# Side-chain replacements in a minibinder against a MarR family regulator

The target was a DNA-binding MarR family transcriptional regulator from Nocardioidaceae: MEVAETAVTDLAVLLARAQRRIERALAEAYAEFDLTAEQWRILSVLLDDPGQTMTRLADGAALPAGTLTRHVDRLVERGLVLRKIHAEDKRRAVVALSPVGASAAREIRAQQQNEAVARVARDLRTVLEKLP

The starting design was a 93-residue minibinder: NEESKEEKKLRKQRLKFLKQFYEMAKNFLKKLKSGEPVSETESDNVDADFEYFLKFLKLYFSDDDLPATEEEEELIKQIKELYEEILEIRAKQ

The site centred on target strand residues L82 and K84, with P50 in a loop and P99, V100 and R106 in a helical region. The binder covered it with helices 1 and 2 and the loop that followed them. All structures and binding effects were computed, and none was measured.

Each design was made from, and compared with, the best so far, called the working design. Residues belong to the binder unless assigned to the target.

## E6Q

E6, in helix 1, grazed target I85. Next to the working design, the E6Q variant was predicted to bind about equally well. Q6 brushed target I85 and K90, so the charge at this peripheral position probably mattered little.

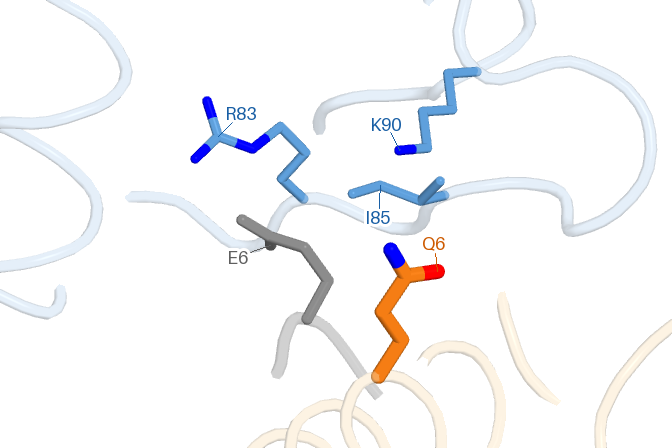
E6Q near target I85 and K90, with the old side chain gray, the new one orange and target residues blue. The close-ups each come from a single predicted structure, whose polar contacts are dashed; the text counts only contacts that most of the models share.

## E7K+M24F+Y52W

In helix 1, E7 had no stable contact and M24 skimmed target P99. Y52, in helix 2, packed against target P50, L97 and A102 and hydrogen-bonded to the L97 backbone. The predicted hold on the target was looser, and no reliable pose emerged. Tryptophan lacks tyrosine's hydroxyl and may have fitted poorly, but its effect was not isolated.

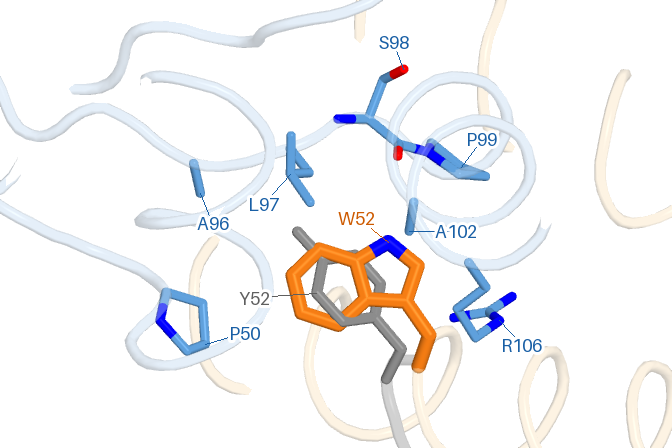
Y52W among target P50, L97 and A102.

## K16S+Q20N+Y60E

In helix 1, K16 grazed target G79, and Q20 lay against target P99 and V100. Y60, in helix 2, covered target L82 and K84 and hydrogen-bonded to the L82 backbone. When these replacements were modelled, the complex was greatly destabilized, and the binder could not be placed with confidence. Exchanging a ring for a charge beside a leucine was a plausible cause, although the other replacements could have contributed.

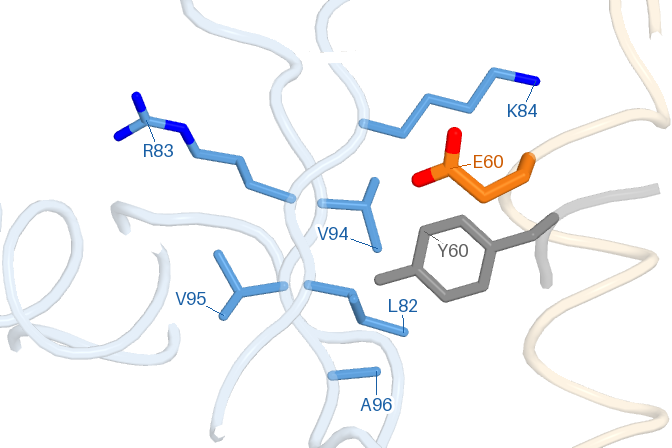
Y60E beside target L82, K84 and A96.

## K9H+Q13E+A48V

K9 made no lasting contact, Q13 rested on target L82, and A48, in helix 2, met target R106. According to the prediction, the variant bound much like the working design. E13 and V48 kept the same partners. L10 gained target K84 and F17 gained target V81, while L59 lost target P50, with no net benefit.

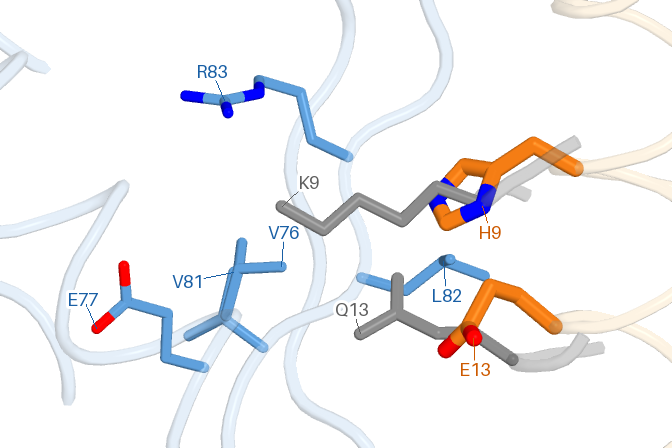
Q13E and K9H near target V76, E77 and L82.

## L10F

L10, in helix 1, packed against target L82. Predicted affinity after L10F stood above that of the working design, and the replacement was kept. F10 spanned target L82 and K84, while F17 added target G79 and V81. The broad ring may have covered the leucine and the lysine's hydrocarbon stem more fully.

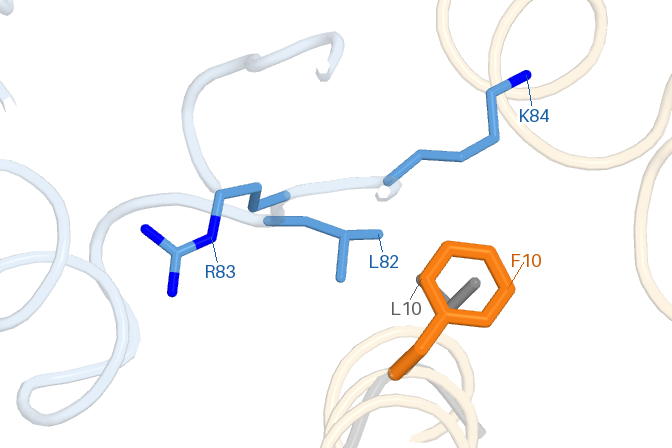
L10F against target L82, R83 and K84.

## F10M+F17M

F10 lay across target L82 and K84, and F17, also in helix 1, touched target G79, V81, L82, S98 and P99. The variant's computed affinity appeared lower than the working design's. M10 retained only target K84, and M17 only target L82 and P99. Q13 and Y60 also lost hydrogen bonds to the target backbone. Flexible chains probably covered this surface less well than rings, though the two effects could not be separated.

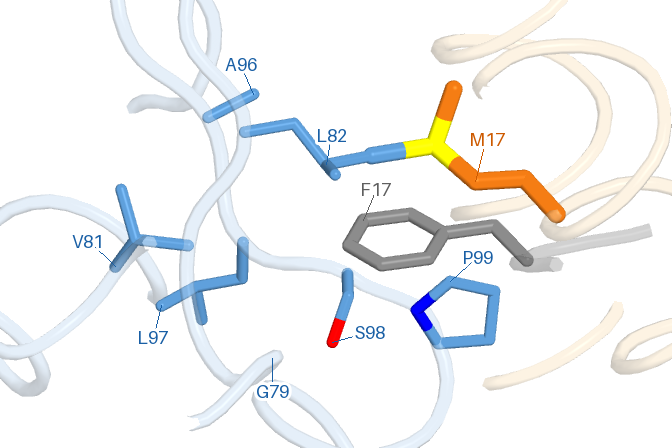
F17M near target G79, L82 and P99.

## R14V+D65E

R14, in helix 1, only brushed target L82, while loop residue D65 formed a salt bridge with target K84. Next to the working design, this variant was predicted to bind worse. V14 still brushed target L82, but E65 lost the bridge and merely grazed target H86. The longer acid may have been misplaced, or removing the arginine may have been costly.

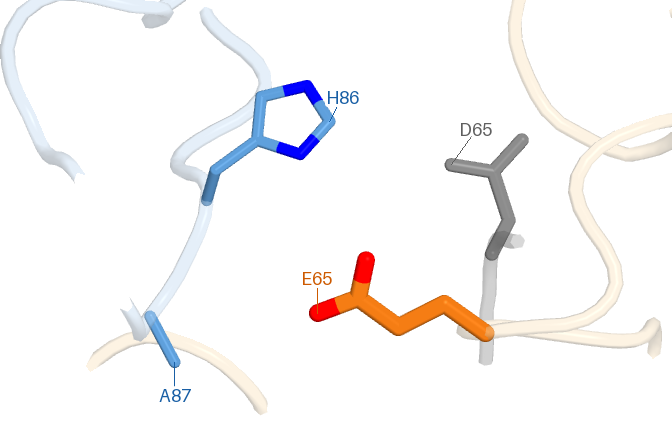
D65E near target H86 and A87, with the old binder laid onto the new pose.

## K9P+F10L+F21Y

K9 skimmed target V76 and E77, F10 covered target L82 and K84, and F21, in helix 1, met target P99. The predicted hold was neither tighter nor looser. P9 made no stable contact, while L10 and Y21 kept the same partners. Helix 1 lost contacts with target V76, G79 and V100, and helix 2 gained some at target L46, L47 and P50. This shift may have offset undoing L10F.

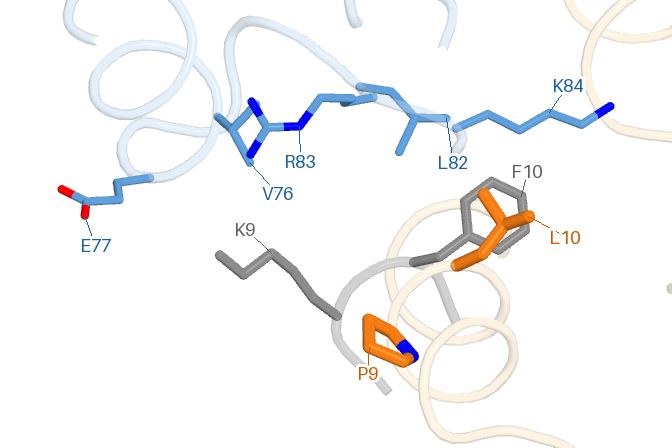
F10L and K9P near target V76, L82 and K84.

## N45D

N45, in helix 2, made only glancing contact with target R106. When N45D was modelled, the complex was essentially unaffected. D45 remained marginal and formed no salt bridge, perhaps because D49 already paired with that arginine.

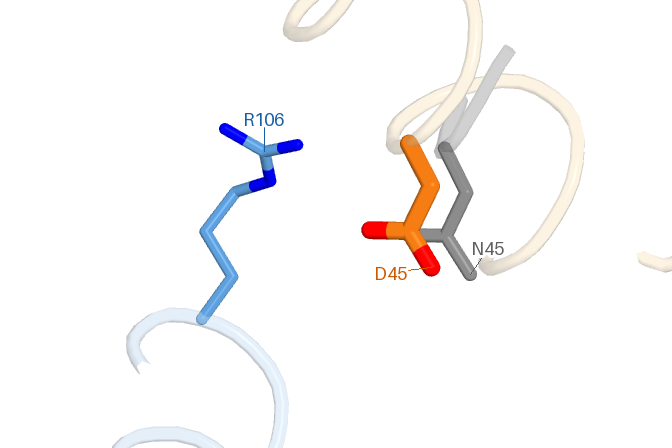
N45D beside target R106.

## D65N

D65 paired its charge with target K84. According to the prediction, the D65N variant bound no differently from the working design. N65 packed against the lysine and hydrogen-bonded to it. Since the longer glutamate had lost this partner, length seemed more important here than charge.

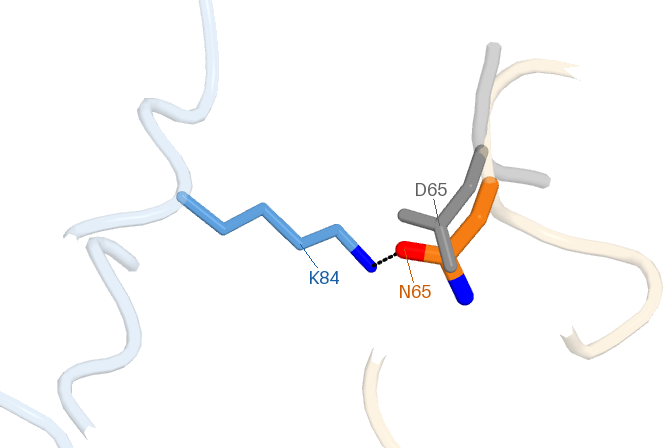
D65N beside target K84.

## Y60F+S62D

Y60 packed against target L82, K84 and A96 and hydrogen-bonded to the L82 and A96 backbones. S62, also in helix 2, had no stable contact. Predicted affinity rose above that of the working design, and both replacements were carried forward. F60 kept the packing without the hydrogen bonds, and D62 stayed clear of the target. The hydroxyl may not have repaid the cost of shedding water, or D62 may have added distant attraction to target K84.

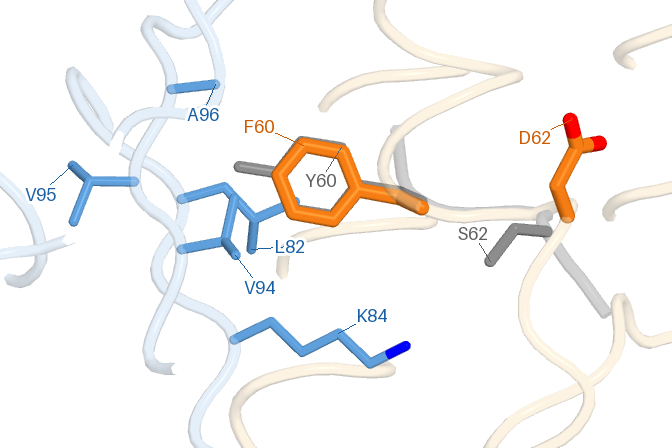
Y60F and S62D near target L82, K84 and A96.

## F17H

F17 touched target G79, V81, L82, S98 and P99. The F17H variant's computed affinity appeared higher, and it became the working design. H17 kept every partner except target V81, and Q13 lost its hydrogen bond to the target V76 backbone, so the contacts did not explain the gain. A smaller, polar ring may have suited the backbone around target G79 and S98 while retaining a flatness that methionine lacked.

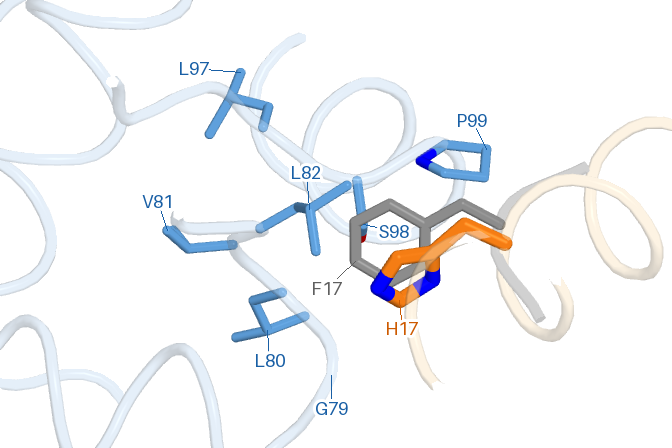
F17H among target G79, L82, S98 and P99.

## F60M

F60 covered target L82, K84 and A96. Next to the working design, the F60M variant was predicted to bind about as well. M60 kept target L82 and K84 but lost A96, and Q20 lost target V100. A sizeable nonpolar chain apparently sufficed here.

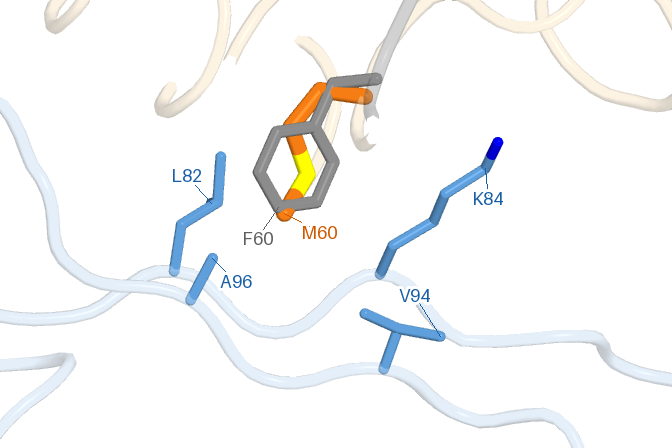
F60M beside target L82, K84 and A96.

## R14K+F60M

R14 lightly touched target L82, and F60 lay on target L82, K84 and A96. The predicted hold was looser. K14 had no stable contact, M60 retained only target L82, and H17 lost target G79. Because F60M alone had been neutral, the loss pointed to R14K, at least in this combination. Arginine may have supported neighbouring side chains in a way that lysine, and perhaps valine, could not.

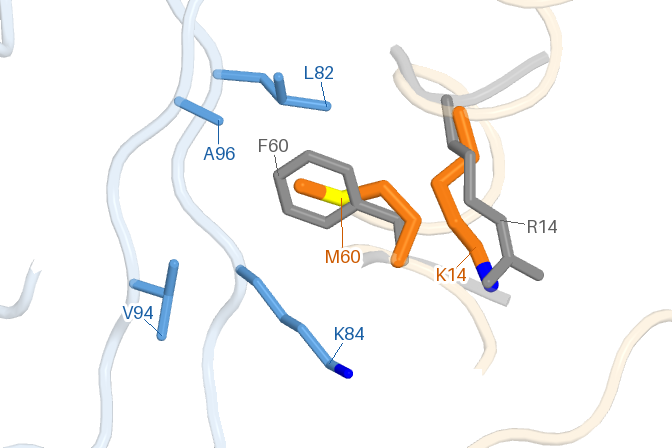
F60M and R14K near target L82, K84 and A96.

## E3L+I89E

E3, at the start of helix 1, rested on target A87, while I89, in helix 3, had no lasting contact. When the pair was modelled, the complex was about as stable as before. Neither new residue engaged the target, suggesting that the A87 contact was dispensable.

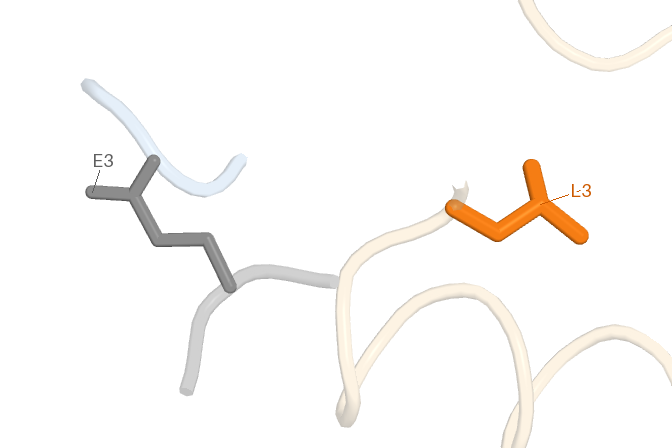
E3L with the old binder laid onto the new pose and no target residue close enough to draw.

## Q20E+E23A+L59I

Q20 lay against target P99 and V100, nearby E23 had no stable contact, and L59, in helix 2, met target P50 and G51. According to the prediction, the variant bound better than the working design, and all three replacements were kept. E20 retained its partners, A23 stayed clear, and I59 added target A96. Isoleucine's branching may have fitted this nonpolar patch more closely, but no replacement was tested alone.

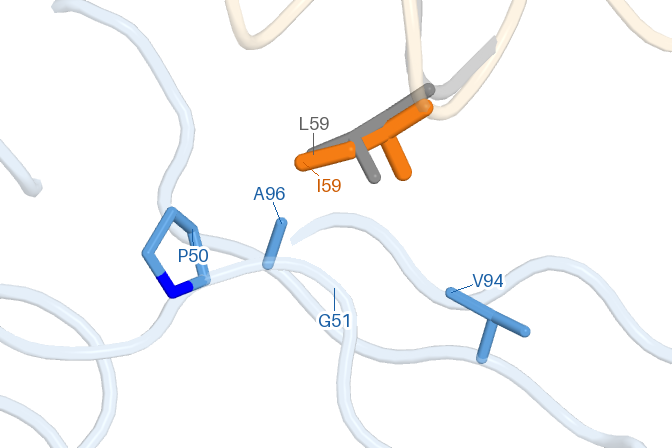
L59I among target P50, G51 and A96.

## N45D+D49L

In helix 2, N45 grazed target R106, and D49 formed a salt bridge with it. Predicted affinity stood level with that of the working design. D45 took over the bridge, L49 only brushed target P99 and S103, and M24 gained target V100. An acid one helical turn away could apparently serve the same arginine.

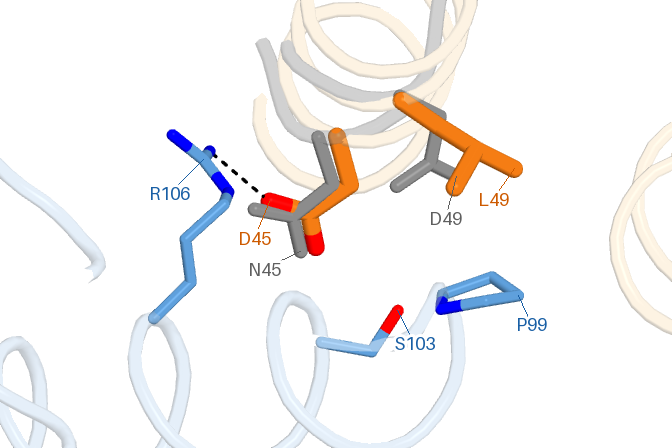
D49L and N45D near target P99, S103 and R106.

## The final design

The best design overall carried L10F+F17H+Q20E+E23A+L59I+Y60F+S62D: NEESKEEKKFRKQRLKHLKEFYAMAKNFLKKLKSGEPVSETESDNVDADFEYFLKFLKIFFDDDDLPATEEEEELIKQIKELYEEILEIRAKQ

It was predicted to bind far better than the starting design, with a confidently modelled interface.

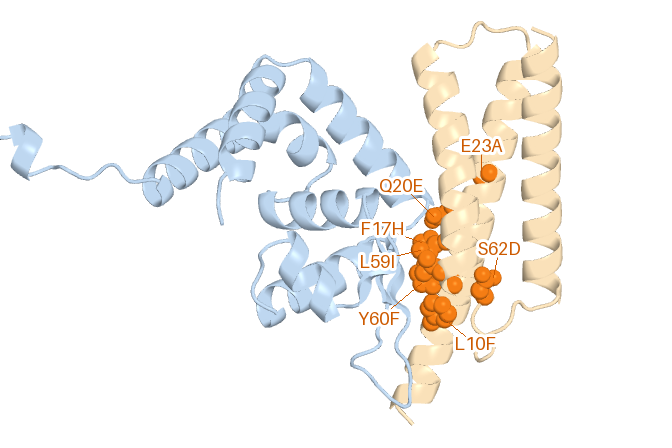
The whole final complex, with the target pale blue, the binder pale orange and side chains that differ from the start as orange spheres.

## What the predictions favored

The predictions favored nonpolar cover over target L82 and the stem of K84, supplied by F10 and F60, with F56 also meeting L82. Methionine could substitute at position 60 while R14 was present. Position 17 did best with a small polar ring. E20, F21 and M24 covered target P99, Y52 packed and hydrogen-bonded at target L97, and I59 met target P50, G51 and A96.

Each of the two basic target residues had short polar partners. Target K84 paired with D63 and D65, and asparagine also served at position 65. Target R106 needed only one aspartate, at position 49 or 45, with no predicted gain from both.

The predictions argued against replacing R14, placing methionine at both positions 10 and 17, lengthening D65, enlarging Y52 or introducing a charge at position 60. Each of these was tested only alongside another replacement, so the individual costs remained uncertain.